Designing a minibinder against a Nocardioides DUF1801 protein

The surface to be covered on the DUF1801 domain-containing protein from Nocardioides is mostly helical, with a few loop residues, and mixes charged, polar and nonpolar side chains. Every structure and binding effect described here is predicted by computation, not measured.

Target sequence: MSPYTSVDEYVASFPTHVQIELQELRRAVRAAVPIAGERLRRGLPTFTTDGTDFLSVGVGEGHLRLEPLPRRADAELTDAMADFVEDDGLQLPLKKTPYALVGRVAARLATEAGAAPLH

Starting binder: DLLRIAEYYLSGNEDIDKELSREELDEFIEYVKEDGLVDDPYALYFAFRFAQEYPDAAEELYDLFFGQ

Predicted starting complex, target first:
């Protein structure tokens, strides 16, 4: 049996400062994608739109990892992500986490996941 | 803010919370100062938890969150 049965239980398993940042990340995603659902997929918090996964969150040493990268992002979003890109995801610092960027990335990914290449 | 703390507490977070240590208290204080989290409801919840566990830190925690 998995030790985590919900995103809430997953979050509660971490040190307090990580819990604070994970809750703030969830708030930023929900503000940008109000219809987003949440579930655990492969042990990780995963946001969904209409049952389709669009963003997964992991916790590393000193950072949060968001996957995947948007397939299409305008120049402004691409520039904002640039310092945080690692392979096919974003490595965001836990200290001074850029939640505005999180919201923008989440909104773009949710759009792509809706199977609507145009907004 | 007190309503948000009560709601967080009543959500059953207590059932999954681990025992808080002095080392975590010190890291928490540093983190709140560095990140400016004095208005964050989750940070305030943990400040309350630490003050209960470590009464000798309660004045410092109060000053951190409310001492302007």
């Amino acid at each position: 049996m998995s030790p985590y049965t919900s995103v809430d239980e997953y979050v509660a398993s971490f040190p307090t400062h990580v819990q604070i940042e994970l809750q703030e990340l969830r708030r930023a995603v929900r503000a940008a994608v109000p219809i987003a659902g949440e579930r655990l997929r492969r042990g990780l918090p995963t946001f969904t739109t209409d049952g389709t996964d669009f963003l997964s969150v992991g916790v590393g040493e000193g950072h949060l990892r968001l996957e995947p990268l948007p397939r299409r992002a305008d120049a402004e979003l691409t520039d904002a992500m640039a310092d945080f890109v690692e392979d096919d995801g974003l490595q965001l610092p836990l200290k001074k986490t850029p939640y505005a960027l999180v919201g923008r990335v989440a909104a773009r990914l949710a759009t792509e996941a809706g199977a609507a290449p145009l907004h | 803010d007190l309503l948000r703390i009560a709601e967080y507490y009543l959500s059953g977070n207590e059932d999954i919370d681990k025992e808080l240590s002095r080392e975590e208290l010190d890291e928490f204080i540093e983190y709140v100062k560095e990140d400016g989290l004095v208005d964050d409801p989750y940070a305030l919840y943990f400040a309350f938890r630490f003050a209960q566990e470590y009464p000798d830190a309660a004045e410092e925690l109060y000053d951190l969150f409310f001492g302007q």

The site comprises the target's helical residues D8, E9, V11, A12, S13, T16, H17, Q19, I20, E21, Q23, E24, R27 and Y99, and its loop residues F14, L94 and K95. Each trial makes replacements in the template, the best binder so far. The first template is the 68-residue starting design, which has no reliable modelled position on the target.

Trial 1. What does D40T+F46Y do? Prediction: the modelled interface deteriorates. A binder loop loses a negative charge and helix 3 gains a hydroxyl, but neither version docks convincingly, so contacts cannot explain the result.

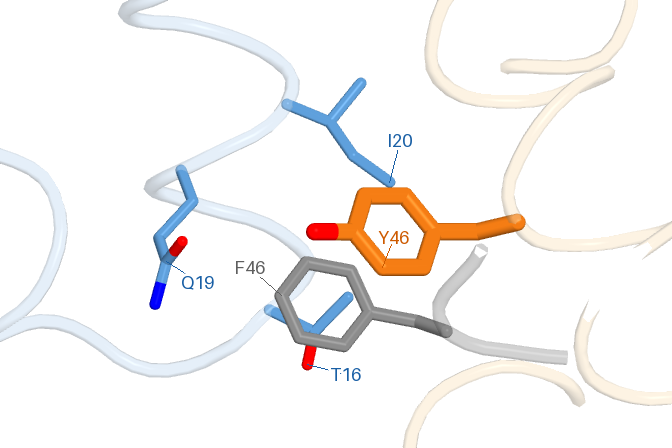
F46Y near target T16, Q19 and I20, with the old side chain gray, the new one orange and target residues blue. These views use one predicted model apiece and draw its polar contacts as dashes; only those that persist from model to model count as bonds in the text.

Trial 2. How does D35E+Y42Q fare? Prediction: the pair is damaging. An acid in helix 2 lengthens and a ring in helix 3 becomes an amide, with the binder's placement still uncertain.

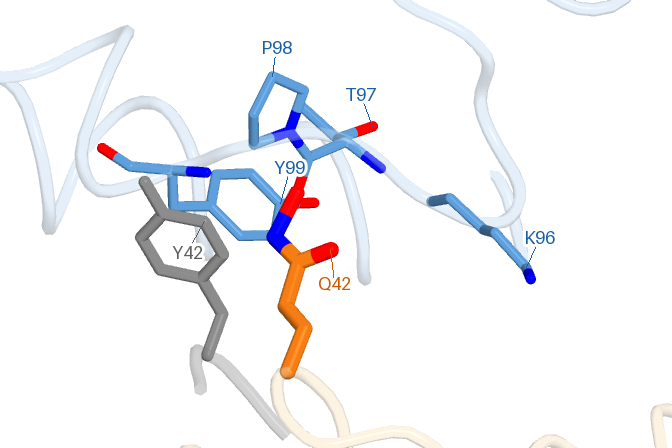
Y42Q near target K96, T97, P98 and Y99, with the old binder overlaid on the new pose.

Trial 3. What follows from L20I+D35N? Prediction: the modelled interface deteriorates. Shifting a branch in a loop side chain and neutralizing an acid in helix 2 yields no dependable pose.

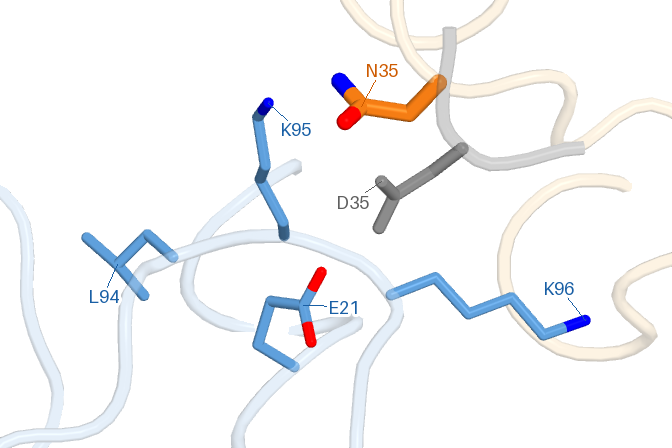
D35N beside target E21, L94, K95 and K96.

Trial 4. What about I16L+F46S? Prediction: this is damaging too. The loop replacement is conservative, while serine strips a large hydrophobic group from helix 3; no reliable contacts show which matters.

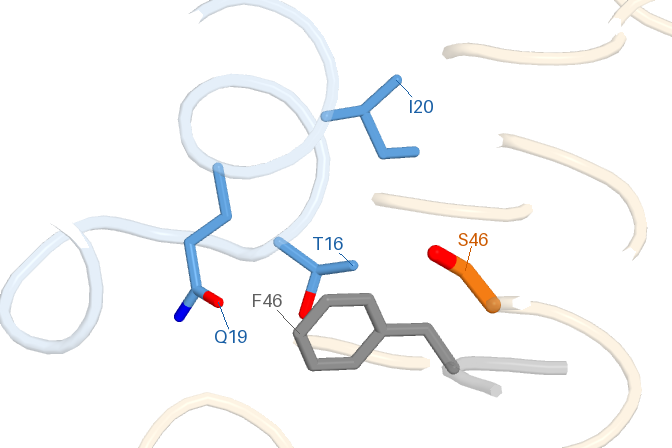
F46S beside target T16, Q19 and I20.

Trial 5. How does the binder respond to F46S+F50H? Prediction: the modelled interface deteriorates. Both phenylalanines give way to polar residues in helix 3, and the docking stays unresolved.

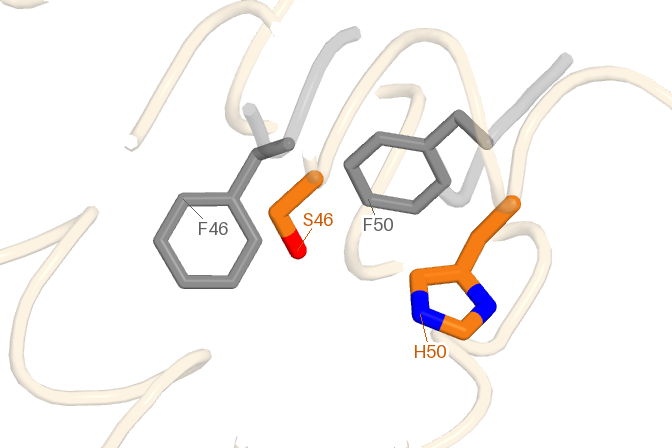
F46S+F50H, with the old binder overlaid on the new pose and no target residue near enough to draw.

Trial 6. What comes of F28S+E34W? Prediction: the combination is damaging. Helix 2 loses a ring at one position and gains one at another, without settling onto the target.

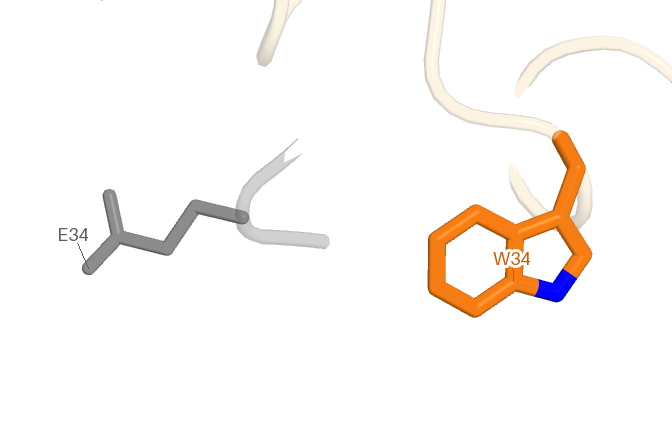
E34W, with the old binder overlaid on the new pose and no target residue within drawing range.

Trial 7. What does L37W do alone? Prediction: it is tolerated, leaving the design about level. A large ring in this loop is not enough to establish a pose.

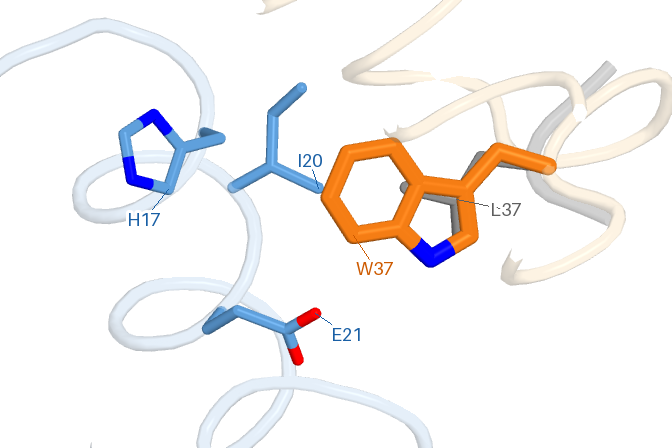
L37W beside target H17, I20 and E21.

Trial 8. Where does E24D+F28L+E34S lead? Prediction: the modelled interface deteriorates. All three helix 2 side chains shrink, and there is again no trustworthy contact to interpret.

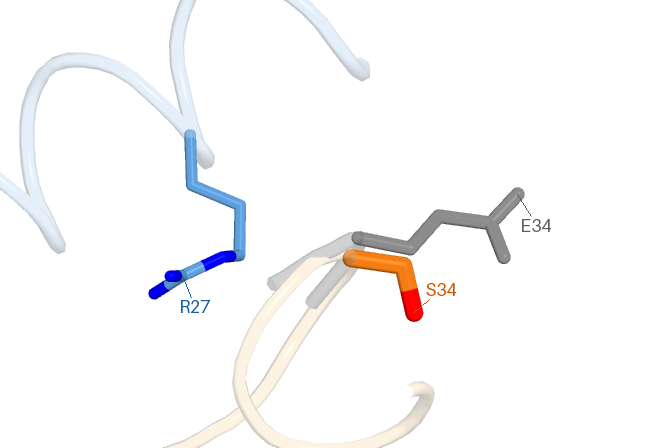
E34S near target R27, with the old binder overlaid on the new pose.

Trial 9. How does I16F+E34D+F46W fare? Prediction: the set is damaging. Extra bulk in a loop and helix 3, with a shorter acid in helix 2, leaves the placement uncertain and the starting design still the template.

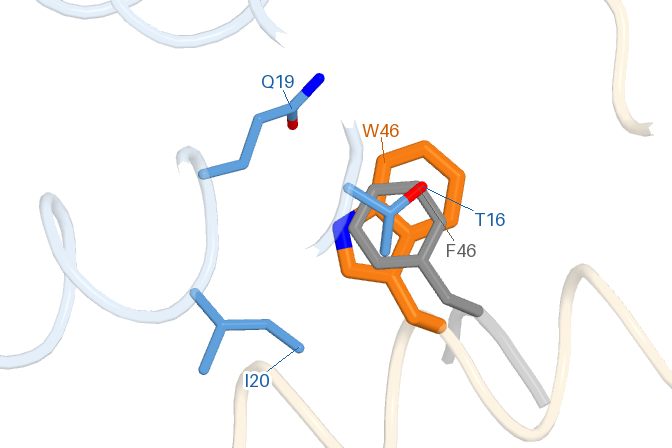
F46W beside target T16, Q19 and I20.

Trial 10. What happens with L20Y+L37Y? Prediction: the modelled interface improves greatly, and a defined pose emerges. In the binder's loops, Y20 rests against target T16 and hydrogen-bonds to Q19, while Y37 lies against target I20, E21 and K95 and hydrogen-bonds to E21 and the K96 backbone. Tyrosine offers a ring for packing and a hydroxyl that leucine lacks, which plausibly suits this partly polar surface. Neither replacement is tested alone, but both enter the template.

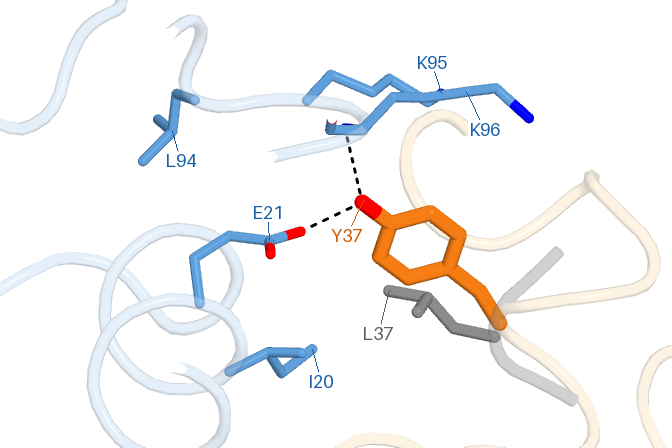
L37Y beside target I20, E21, L94, K95 and K96.

Trial 11. What is the effect of L10K+E24S+F46L? Prediction: the set is advantageous and is carried forward. Binder position 10, in helix 1, has no stable target contact before or after. Binder E24 packs against target P15 and T16 and hydrogen-bonds to T16, whereas S24 only grazes T16. L46 keeps phenylalanine's contacts with target T16 and I20 but not Q19. Elsewhere, binder Y31, E34 and Y37 release target K95, while target R27 gains a hydrogen bond from Y9, a salt bridge from D40 and packing from P41. The smaller side chains may let the binder settle toward R27, though no single replacement can be credited.

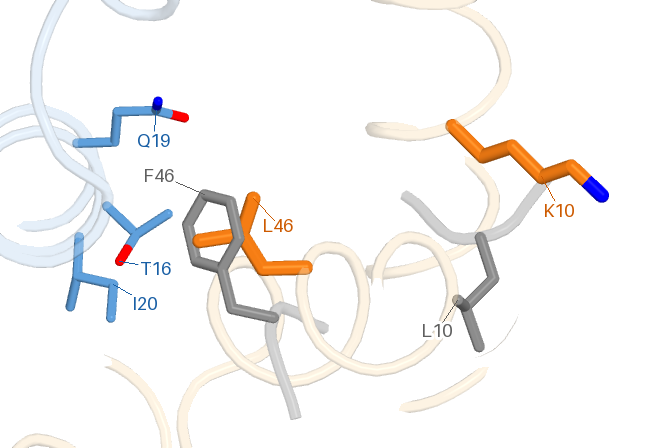
F46L and L10K, with target T16, Q19 and I20.

Trial 12. What does G12K do in helix 1? Prediction: the modelled interface improves. Glycine hardly reaches target D8, but lysine lies against it and forms a salt bridge. A long, positive side chain facing an acid is the likely reason, and K12 joins the template.

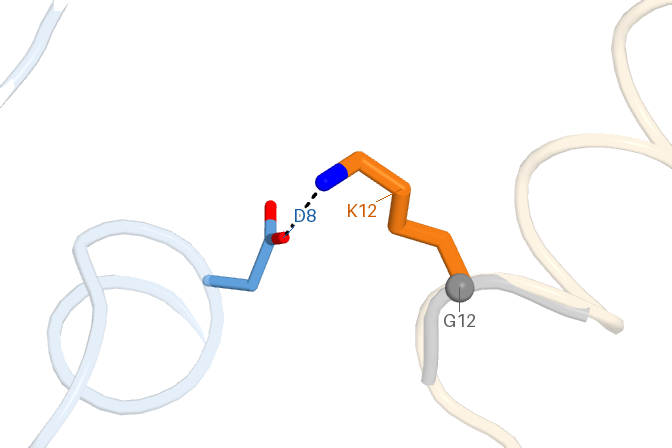
G12K beside target D8.

Trial 13. How does Y37D+P41W+Y42F fare? Prediction: it is severely damaging, and the binder adopts a different pose. D37 loses tyrosine's packing on target I20 and E24 and its hydrogen bond to E21, and W41 loses proline's contact with R27. Binder Y42, in helix 3, hydrogen-bonds to target Q19 and packs against Q19, I20 and Q23; F42 instead lies against E21, K95, K96, T97 and Y99. Removing several anchors at once probably dislodges the binder.

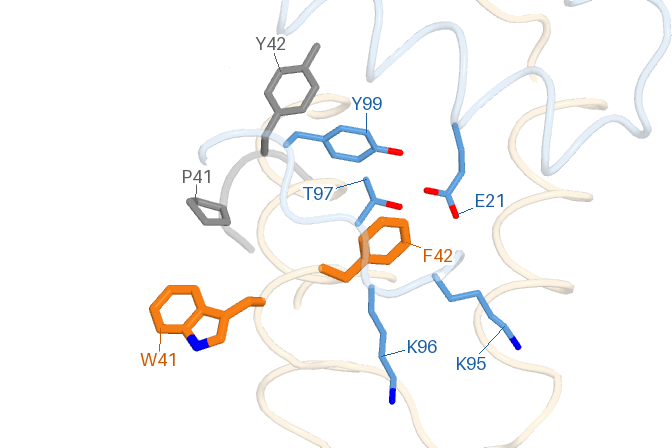
Y42F and P41W near target E21, K95, K96, T97 and Y99, with the old binder overlaid on the new pose.

Trial 14. What follows from I16H+Y31R? Prediction: the modelled interface deteriorates sharply. Binder I16 covers target D8, E9 and A12, but histidine keeps only E9. Binder Y31, in helix 2, packs against target H17 and K95 and hydrogen-bonds to E21; arginine retains only the H17 packing and brings a positive charge close to K95. Binder Y37 gains packing on E21, but K12 loses its packing on D8, as does D35 on K95. Lost coverage and charge repulsion may both contribute.

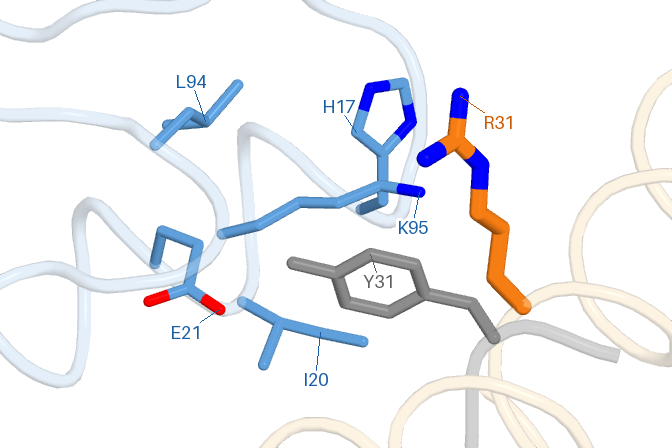
Y31R beside target H17, I20, E21, L94 and K95.

Trial 15. What if S24E restores the binder's original glutamate? Prediction: it is tolerated, with no clear change, and the template keeps serine. Glutamate regains packing and a backbone hydrogen bond at target T16, while binder K18 loses its bond to the F14 backbone. These may cancel, which also suggests that E24S is not the main source of the gain in trial 11.

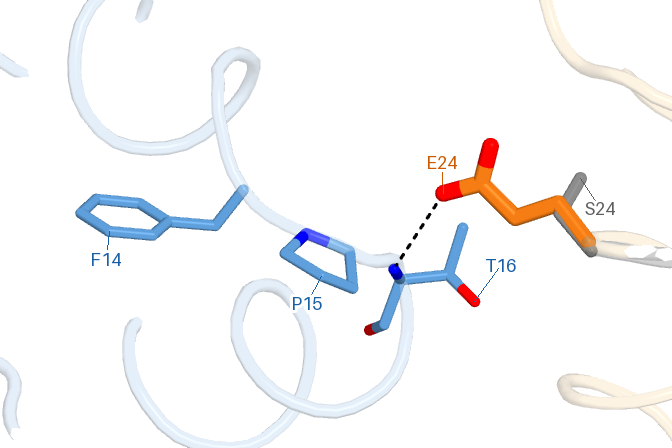
S24E beside target F14, P15 and T16.

Trial 16. What comes of Y9N+I16H+S24L? Prediction: the trio is severely damaging, and no credible pose remains. In the template, Y9 touches target Q23 and hydrogen-bonds to R27, I16 covers D8, E9 and A12, and S24 brushes T16. Asparagine may be too short to stand in for tyrosine, and I16H again accompanies a large loss, but the effects cannot be separated.

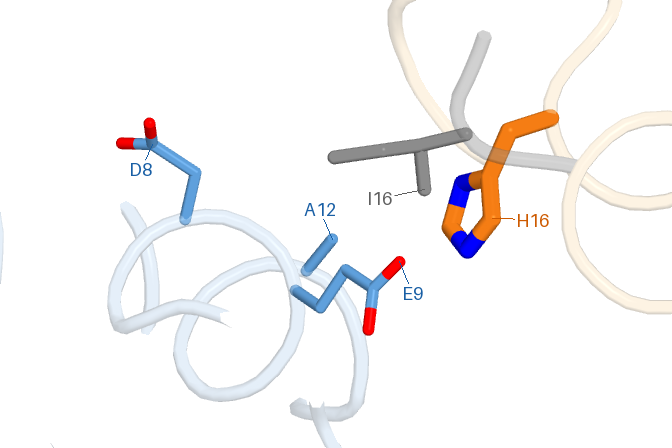
I16H near target D8, E9 and A12, with the variant overlaid on the earlier design's pose.

Trial 17. How does the template respond to I16F+Y37D? Prediction: the modelled interface deteriorates greatly. Binder F16 still covers target D8, E9 and A12, but D37 gives up tyrosine's hold on I20, E21 and E24. The pose shifts, and binder K18 loses its bond to the F14 backbone. Y37D, shared with trial 13, is the likelier cause, since a short acid is poorly matched to an isoleucine flanked by glutamates, although it is never tested alone.

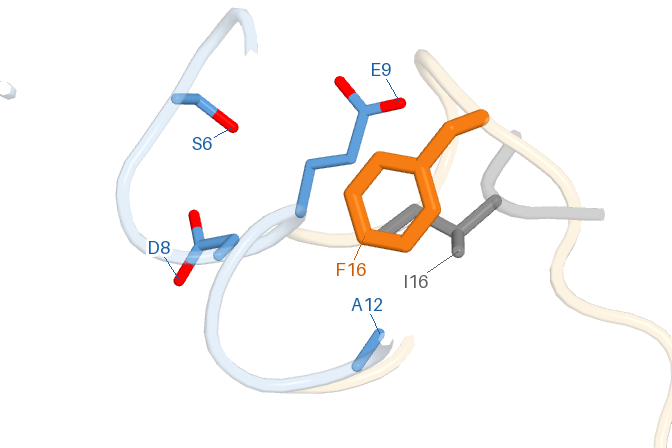
I16F beside target S6, D8, E9 and A12.

Trial 18. What does Y9F do in helix 1? Prediction: it is damaging. Without the hydroxyl, the hydrogen bond to target R27 disappears and the ring only skims Q23; binder K12 also stops packing against D8. The hydroxyl therefore seems to help hold this helix in place.

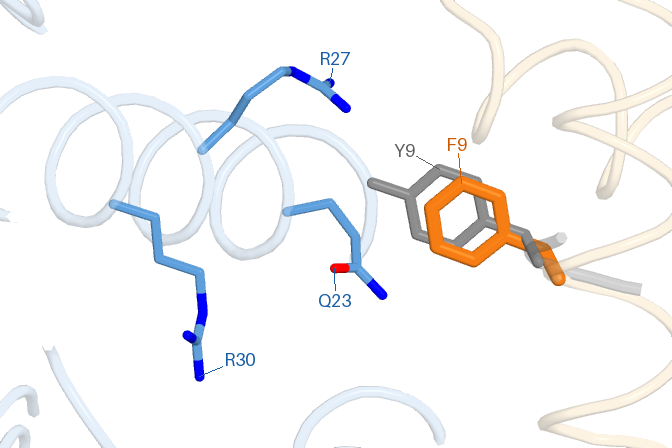
Y9F beside target Q23, R27 and R30.

Trial 19. What is the effect of I5E+D35N? Prediction: the modelled interface improves, and both replacements are kept. Binder position 5, in helix 1, makes no lasting target contact in either form. N35 gives up aspartate's packing and salt bridge with target K95, while binder Y31 and Y37 gain packing on E21. Releasing K95 may let these rings seat better, but the contacts do not settle the cause, and D35N is also part of the damaging pair in trial 3.

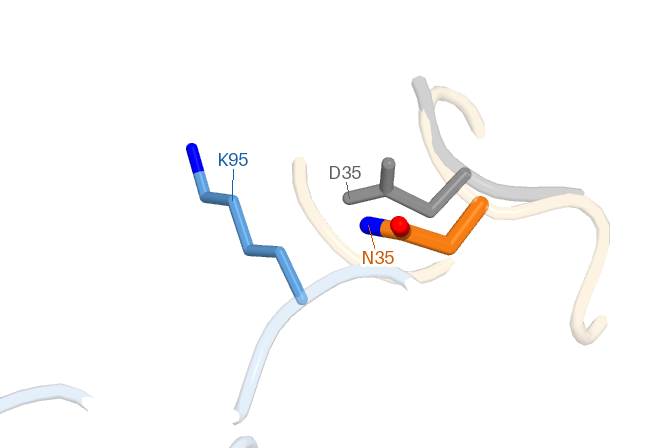
D35N beside target K95.

The best design overall comes from trial 19 and carries I5E+L10K+G12K+L20Y+E24S+D35N+L37Y+F46L. Its modelled interface is well defined and greatly improved over the start.

Final binder: DLLREAEYYKSKNEDIDKEYSRESLDEFIEYVKENGYVDDPYALYLAFRFAQEYPDAAEELYDLFFGQ

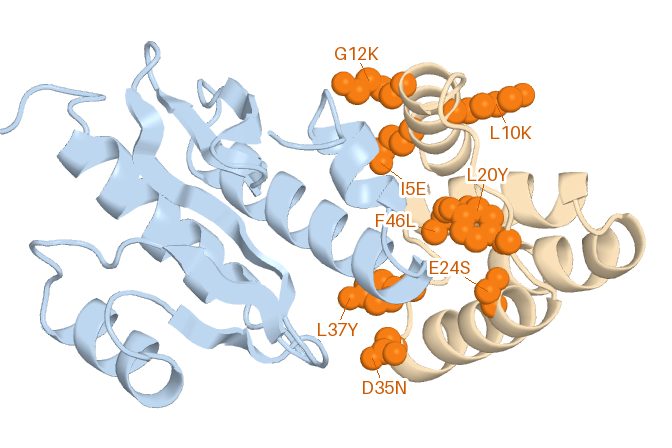
The final complex, with the target pale blue, the binder pale orange and side chains that differ from the start as orange spheres.

The predictions favor a nonpolar center surrounded by tyrosines that both pack and hydrogen-bond. Binder F28, A43, L46 and F50 cover target T16 and I20 between them. Around these, Y20 and Y42 bond to target Q19, Y31 and Y37 to E21, and Y9 to R27, where phenylalanine is no substitute.

At the edges, the predictions favor complementary charges: binder K12 against target D8, and D40 against R27, despite its closeness to target E24. Binder I16 supplies nonpolar cover for target D8, E9 and A12, and K18 bonds to the backbone of A12, S13 and F14. Binder position 24 accepts serine or glutamate, and a salt bridge to target K95 appears dispensable.

The clearest thing to avoid is removing the hydroxyl of binder Y9. The predictions also disfavor aspartate at binder position 37, arginine at 31 and histidine at 16, though each is seen only alongside other replacements.